Client: The site I am interested in has a single phenylalanine, set in a helix among leucines, lysines and glutamines. It belongs to a VapC9 PIN-like domain-containing protein from Candidatus Woesearchaeota.

The target sequence is: MKRIYLDTNFIMIPAQHKVDIFSEIEKIMHEKYQLYIVERTLKELEFIAQNGKQKEKLQVKLAKSIIKTQNIKIDTSDQETSVDDLLVELSKKGHIVATQDIGLKKRIKENIITLRQKKYLIFK

My starting minibinder, 64 residues long, is: QHYDDIVVVEVPVEDGEPPWAVFLREKDATPERIEAIREKLKSLSTPRERLRYVFDLFWPALNQ

The predicted pose of the binder on its target:
């Protein structure tokens, strides 16, 4: 079973771009998979809500509801490593990383899911 | 782009499961409207269908 780790910006995509990333993931995945976030993603979402305007606060509330309702597991195994470094390590283990971050994509050579043209997902 | 009059209503659908965050304009957050939304959510069989319905409710309000 493949693990797909959604970074913070990716879990915000449904609220920000009106894209059903779950349907898009189903279209591109040809294997059984389980969606994950790393635990520090929850702290990043809270930081966005605390420091954002009403729009960002609403987007975070939707992202949290998505995490609770869409069968997304929380990986609690490492709370000391930065989110970016941890996602790179997870990709080296063969897990898939869903991210928009250009810096992270340069560090992860393969097993990336990303949003193109604010419309659809691709697997690299 | 008027976000100040949007409220989040926590709508319980299934016992023992997390409620659904539904975004409504304050004028539309009436008990009658909320109950209709709850009944609609309950009629949808999967979390994905429910999420799509939630998206359709607030996208005009959130990203106009």
């Amino acid at each position: 079973m493949k693990r797909i780790y959604l970074d913070t910006n990716f879990i915000m995509i449904p609220a920000q771009h009106k894209v059903d990333i779950f349907s898009e993931i189903e279209k591109i995945m040809h294997e059984k998979y389980q969606l994950y976030i790393v635990e520090r993603t929850l702290k990043e979402l809270e930081f966005i809500a605390q420091n954002g305007k009403q729009k960002e606060k609403l987007q975070v509330k939707l992202a949290k509801s998505i995490i609770k309702t869409q069968n997304i597991k929380i990986d609690t195994s490492d709370q000391e490593t930065s989110v970016d470094d941890l996602l790179v390590e997870l990709s080296k283990k063969g897990h898939i990383v869903a991210t928009q971050d250009i810096g992270l994509k340069k560090r992860i050579k393969e097993n990336i899911i990303t949003l193109r043209q604010k419309k659809y997902l691709i697997f690299k | 782009q008027h976000y100040d009059d949007i409220v989040v209503v926590e709508v319980p659908v299934e016992d023992g499961e997390p409620p659904w965050a539904v975004f409504l304009r304050e004028k539309d957050a009436t008990p009658e409207r909320i109950e209709a939304i709850r009944e609609k959510l309950k009629s949808l069989s999967t979390p994905r269908e429910r999420l799509r319905y939630v998206f359709d409710l607030f996208w005009p309000a959130l990203n106009q």

Consultant: That is the target's Phe22. All the structures and binding effects I describe are inferred by computation, not observed. In the starting model, the binder's second helix lies along the target from Pro14 to Phe22 and reaches Leu62, Ile66 and Gln70, while its strands and loops meet the stretch from Gln54 to Thr69. Each mutant is compared with the running best, initially your starting design.

Client: Take two swaps in the binder: isoleucine 6 to tryptophan and tryptophan 59 to leucine.

Consultant: The modelled interface deteriorates sharply, and no reliable pose emerges. Ile6 rests on the target's Leu58, and Trp59 covers its Gln16, His17 and Lys18. Crowding at the first site or lost coverage at the second could be responsible.

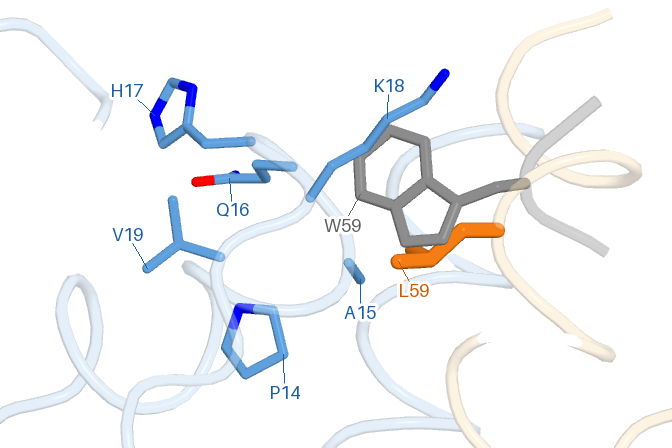
Tryptophan 59 to leucine near the target's Gln16, His17 and Lys18, with the old side chain gray, the new one orange and target residues blue. Each close-up shows one of several predicted models, with close polar atoms joined by dashes; only those that persist from model to model count as bonds in the text.

Client: What about proline 47 to tyrosine?

Consultant: It scores far below the running best, with no dependable placement. Pro47, in the binder's second helix, hydrogen bonds through its backbone to the target's Gln70. A rigid aromatic ring may be hard to accommodate there.

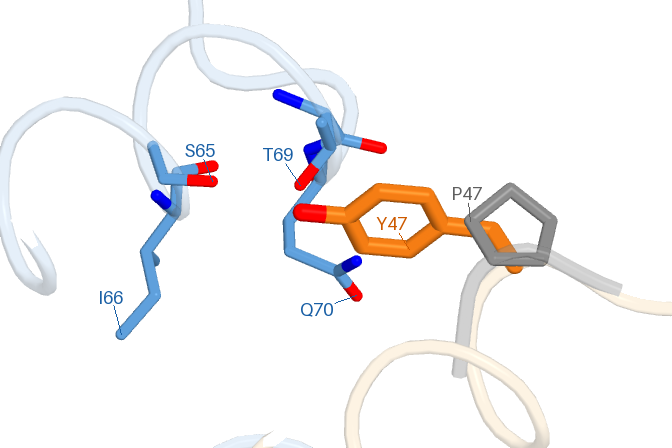
Proline 47 to tyrosine, laid onto the earlier pose beside the target's Thr69 and Gln70.

Client: Proline 18 to glutamine, with phenylalanine 23 to glutamine?

Consultant: The pair is predicted to be very harmful, leaving the pose uncertain. The loop residue Pro18 touches the target's Lys68, while Phe23, on the second strand, sits against its Leu58, Lys61 and Leu62. I suspect a polar amide suits those leucines poorly, but the swaps are not separated.

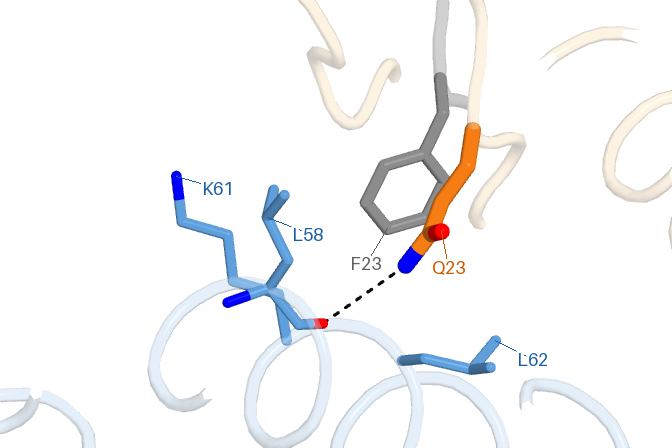
Phenylalanine 23 to glutamine by the target's Leu58, Lys61 and Leu62.

Client: How about alanine 21 to lysine and proline 47 to histidine?

Consultant: The calculation strongly disfavors them and finds no convincing complex. Ala21 only grazes the target's Ser65, where a long lysine might not fit. Histidine also puts another aromatic ring at 47, so either swap could be the cause.

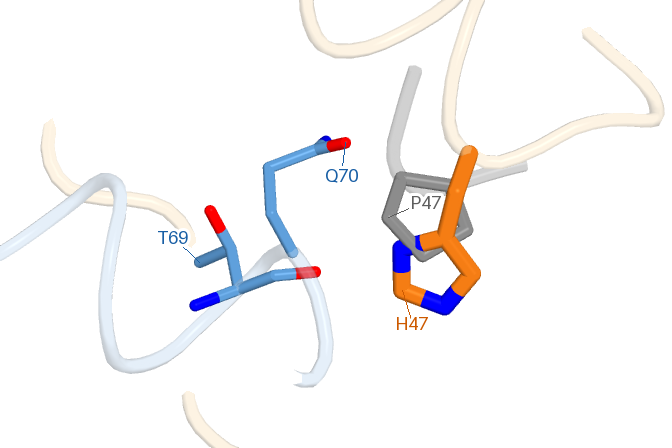
Proline 47 to histidine near the target's Thr69 and Gln70.

Client: And phenylalanine 23 to glutamate, with phenylalanine 58 to methionine?

Consultant: This mutant scores far below the running best and has no trustworthy pose. Both binder rings contact the target's Leu62. Burying a charge there is probably costly, though the methionine may contribute too.

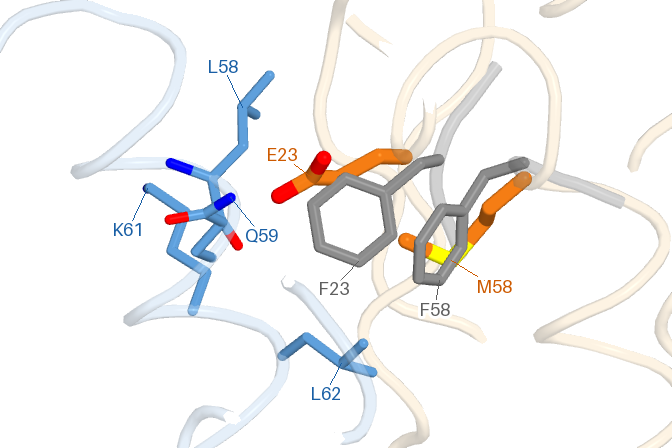
Phenylalanine 23 to glutamate and phenylalanine 58 to methionine, laid onto the earlier pose by the target's Leu58 and Leu62.

Client: Suppose I change proline 47 to aspartate and leucine 51 to phenylalanine.

Consultant: That is predicted to be harmless, but no gain. Asp47 keeps the backbone bond to the target's Gln70, so that bond does not require proline. Phe51 retains leucine's contacts with the target's Phe22, Ile66 and Gln70 and adds Asp20. The binder's Phe55 picks up the target's Val19, while its Asn63 loses a hydrogen bond to the Ala15 backbone. These swaps are not kept.

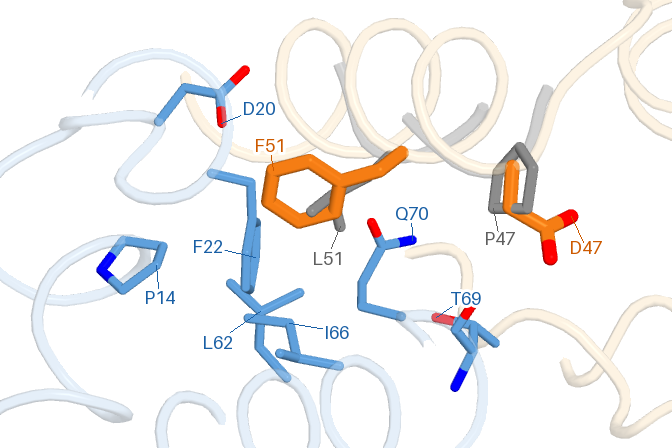
Leucine 51 to phenylalanine and proline 47 to aspartate, with the target's Asp20, Phe22, Ile66 and Gln70.

Client: What does valine 8 to arginine do?

Consultant: The modelled interface deteriorates badly, with no settled pose. Val8, on the first strand, lies against the target's Lys61. Arginine would put one positive charge beside another, a plausible source of repulsion.

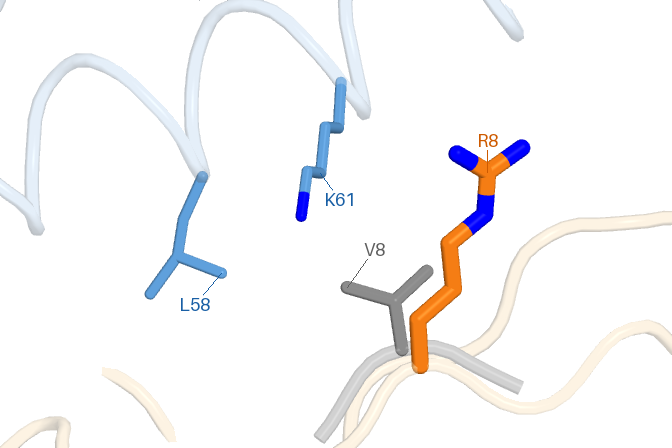
Valine 8 to arginine beside the target's Leu58 and Lys61.

Client: Valine 9 to isoleucine, together with tryptophan 20 to tyrosine?

Consultant: The calculation favors this mutant, which becomes the running best. Neither side chain at 9 makes steady contact with the target, and Tyr20 rests on the target's Thr69 as tryptophan does. The binder's Asn63 loses its bond to Ala15. The contacts do not explain the gain, and neither swap can take sole credit.

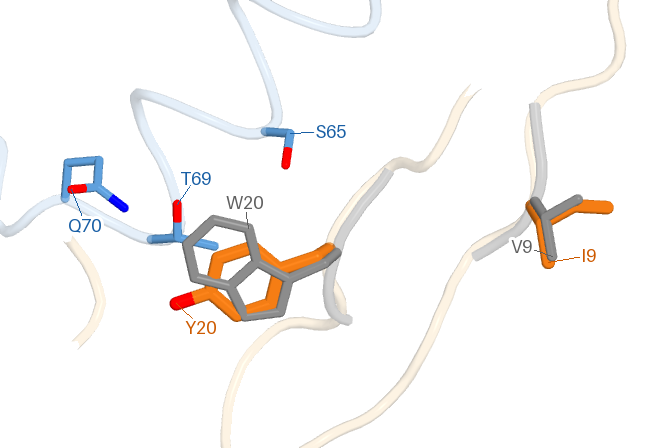
Tryptophan 20 to tyrosine and valine 9 to isoleucine, with the target's Ser65, Thr69 and Gln70.

Client: How do tyrosine 3 to leucine and glutamate 17 to glycine fare?

Consultant: The modelled interface improves, and both carry forward. Leu3 keeps tyrosine's contacts with the target's Gln54 and Lys55. Position 17 has no lasting contact before or after, but its neighbor Pro18 now also reaches the target's Thr69. Glycine may let that loop settle closer, though its effect is not isolated.

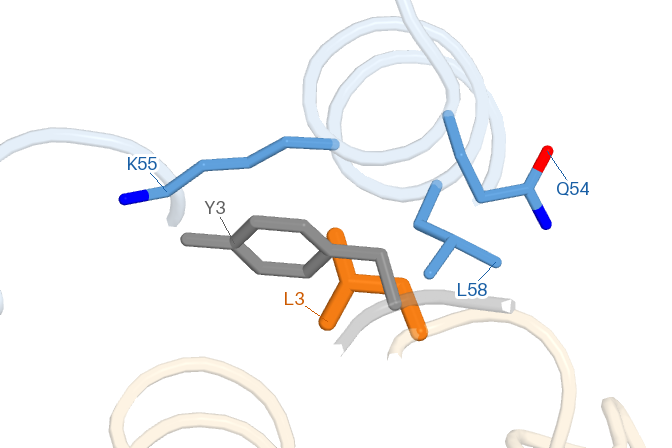
Tyrosine 3 to leucine near the target's Gln54, Lys55 and Leu58.

Client: What about phenylalanine 23 to aspartate?

Consultant: It is predicted to be severely harmful, and the binder cannot be placed with confidence. This swap comes alone, so it implicates position 23 directly. A short, charged side chain presumably cannot replace a ring lying on the target's Leu58, Leu62 and the hydrocarbon stem of Lys61.

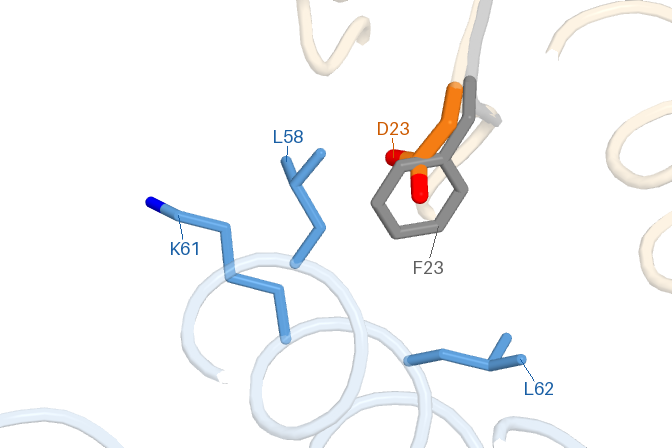
Phenylalanine 23 to aspartate, laid onto the earlier pose against the target's Leu58, Lys61 and Leu62.

Client: And phenylalanine 55 to leucine?

Consultant: It is predicted to be helpful and joins the running best. In the second helix, Phe55 touches the target's Pro14, Asp20, Leu62 and Ile66, whereas leucine keeps only Pro14. The binder's Arg48 also loses a hydrogen bond to Gln70. However, the binder's Asp56 gains a salt bridge to Lys18, and its Trp59 regains contact with Gln16 and His17. A smaller hydrophobic side chain may let this end of the helix seat better.

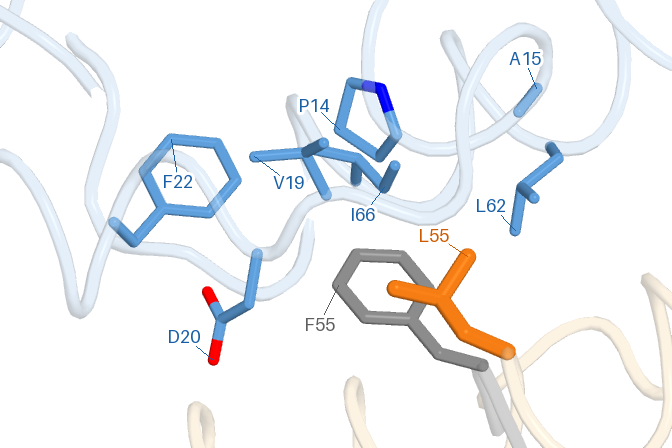
Phenylalanine 55 to leucine among the target's Pro14, Asp20, Leu62 and Ile66.

Client: Proline 47 to alanine, plus phenylalanine 58 to glutamine?

Consultant: The mutant scores below the running best. Ala47 preserves the backbone bond to the target's Gln70, and the binder's Pro19 gains one to Ser65. But the binder's Phe58 spans the target's Ala15, Leu58, Gln59 and Leu62, and glutamine holds none of them. That lost packing is the likelier cause, although the swaps come together.

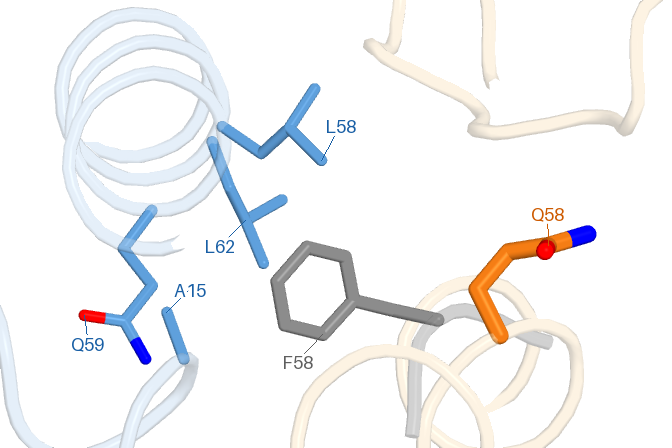
Phenylalanine 58 to glutamine by the target's Ala15, Leu58, Gln59 and Leu62.

Client: What happens with leucine 3 to methionine?

Consultant: The modelled interface holds level, so leucine stays. Methionine, similarly nonpolar, meets the same target residues, Gln54 and Lys55. Farther away, the binder's Trp59 trades its Gln16 contact for a hydrogen bond to the Pro14 backbone, and its Asp56 loses the salt bridge, which suggests that bridge is dispensable.

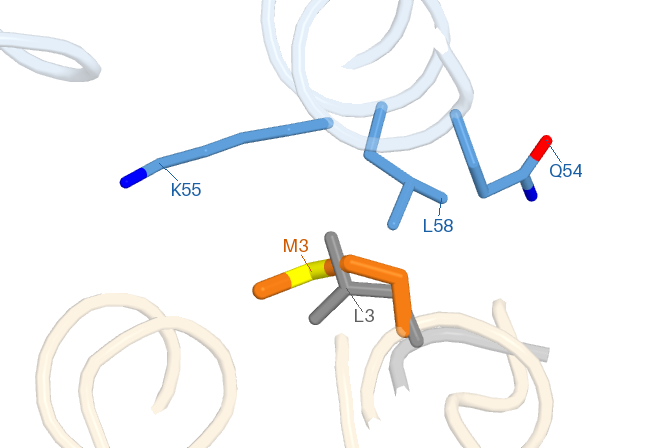
Leucine 3 to methionine beside the target's Gln54 and Lys55.

Client: How about phenylalanine 23 to tryptophan?

Consultant: It is heavily disfavored by the calculation. Tryptophan stays on the target's Leu58, bonds to its backbone and reaches Gln59, but gives up Lys61 and Leu62. The binder's Pro19 gains a backbone bond to Ser65, yet its Leu3, Phe58 and Leu62 each lose a contact. The larger ring seems to disturb the surrounding packing, so size probably matters here as well as hydrophobicity.

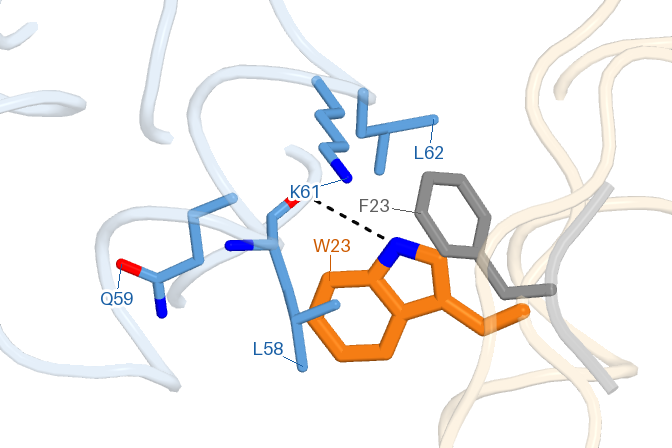
Phenylalanine 23 to tryptophan with the target's Leu58, Gln59, Lys61 and Leu62.

Client: Proline 47 to arginine, with leucine 62 to valine?

Consultant: They score about even with the running best and are not adopted. Arg47 keeps the backbone bond and lies along the target's Gln70 and Asn71, so a long side chain can fit, perhaps because it is flexible. The binder's residue 62 shifts from the target's Leu58 to Lys55.

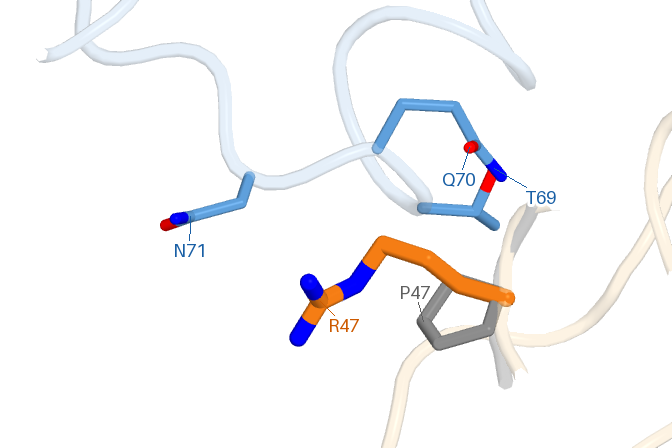
Proline 47 to arginine near the target's Gln70 and Asn71.

Client: What about arginine 52 to serine?

Consultant: The calculation is indifferent, and arginine stays. Arg52, in the second helix, forms a salt bridge with the target's Asp20. Serine loses contact altogether, while the binder's Trp59 gains a bond to the Pro14 backbone. The bridge may add little because water competes for both charges.

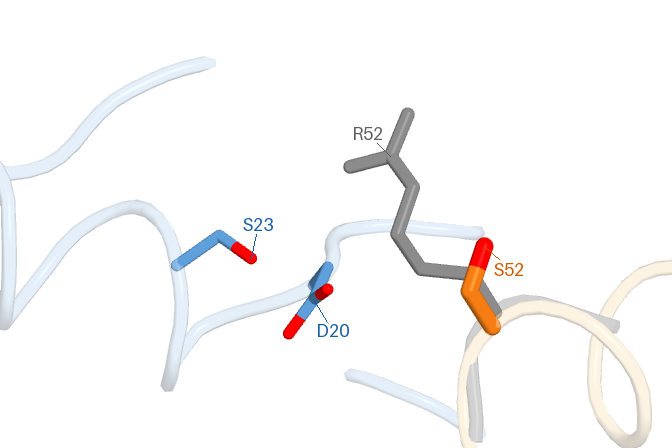
Arginine 52 to serine by the target's Asp20 and Ser23.

Client: And arginine 52 to asparagine, with proline 60 to arginine?

Consultant: This is predicted to be harmless, without displacing the running best. Asn52 replaces the salt bridge with a hydrogen bond to the target's Asp20, again suggesting the charge is optional. Position 60 has no steady target contact either way, and the binder's Leu62 slips off the target's Leu58.

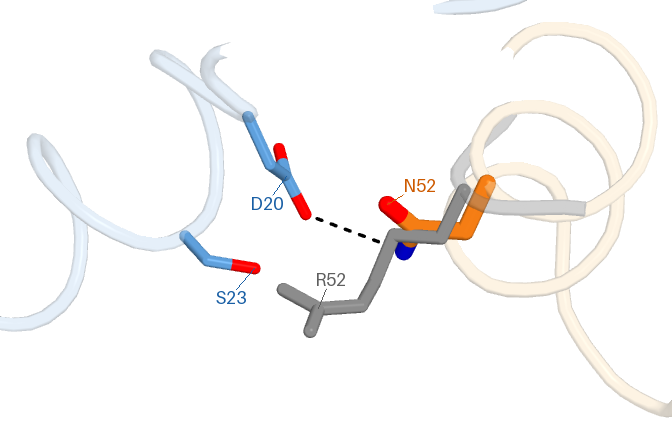
Arginine 52 to asparagine near the target's Asp20 and Ser23.

Client: Proline 18 to glutamate and arginine 52 to isoleucine?

Consultant: The modelled interface is about as good as before, and neither swap is kept. Glu18 touches the target's Lys68 without forming a salt bridge, and loses Thr69. Ile52 simply leans on the target's Asp20. Both positions appear tolerant.

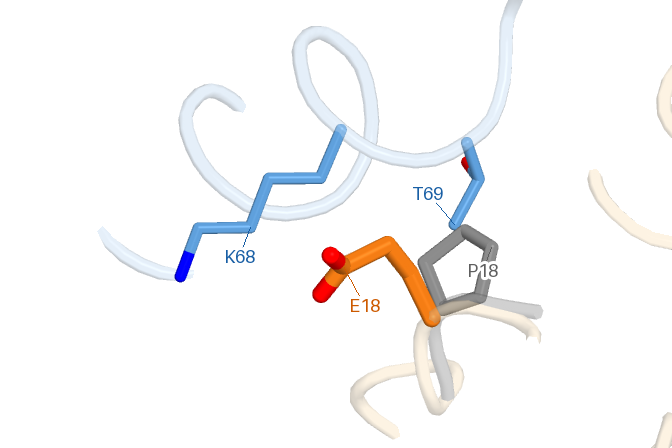
Proline 18 to glutamate beside the target's Lys68 and Thr69.

Client: What of leucine 3 to tyrosine, with leucine 62 to valine?

Consultant: The mutant scores level with the running best, which stands. Tyr3 keeps the target's Gln54 and Lys55 and adds Leu58, while Val62 moves from Leu58 to Lys55. Restoring tyrosine shows no clear cost in this pairing, so leucine may not be what drives the earlier gain.

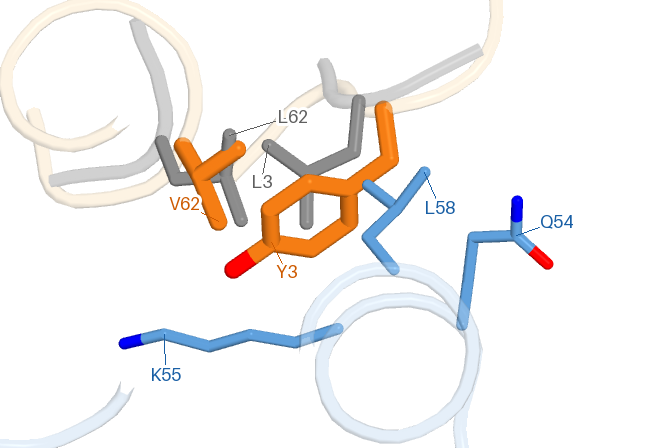
Leucine 3 to tyrosine and leucine 62 to valine, with the target's Gln54, Lys55 and Leu58.

Client: Which design is best overall?

Consultant: The one carrying tyrosine 3 to leucine, valine 9 to isoleucine, glutamate 17 to glycine, tryptophan 20 to tyrosine and phenylalanine 55 to leucine. It scores far above the start, with a confidently predicted interface.

Its sequence is: QHLDDIVVIEVPVEDGGPPYAVFLREKDATPERIEAIREKLKSLSTPRERLRYVLDLFWPALNQ

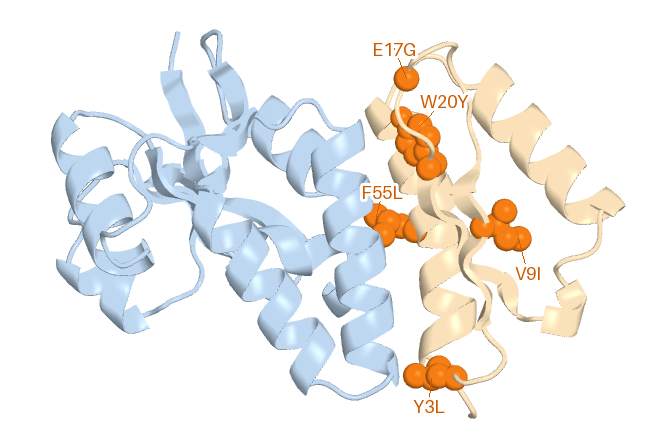
The whole final complex, with the target pale blue, the binder pale orange and side chains that differ from the start as orange spheres.

Client: So what does this target want from a binder?

Consultant: The predictions favor well-fitted hydrophobic cover over the target's Leu58 and Leu62. That means phenylalanine at binder position 23 and probably at 58, with Ile6 alongside. They favor leucine over phenylalanine at 55, against the target's Pro14, and accept either at 51, against Phe22 and Ile66. The best model also keeps the binder's Trp59 across Gln16, His17 and Lys18, and includes Ile9, Gly17 and Tyr20, whose individual contributions are unresolved.

Binder positions 3, 18, 52 and 62 look permissive, and neither salt bridge appears essential. Position 47 bonds to the target's Gln70 through its backbone and accepts several side chains. The predictions argue against tyrosine and possibly histidine there, against arginine at 8 beside the target's Lys61, and against polar, charged or oversized replacements for Phe23.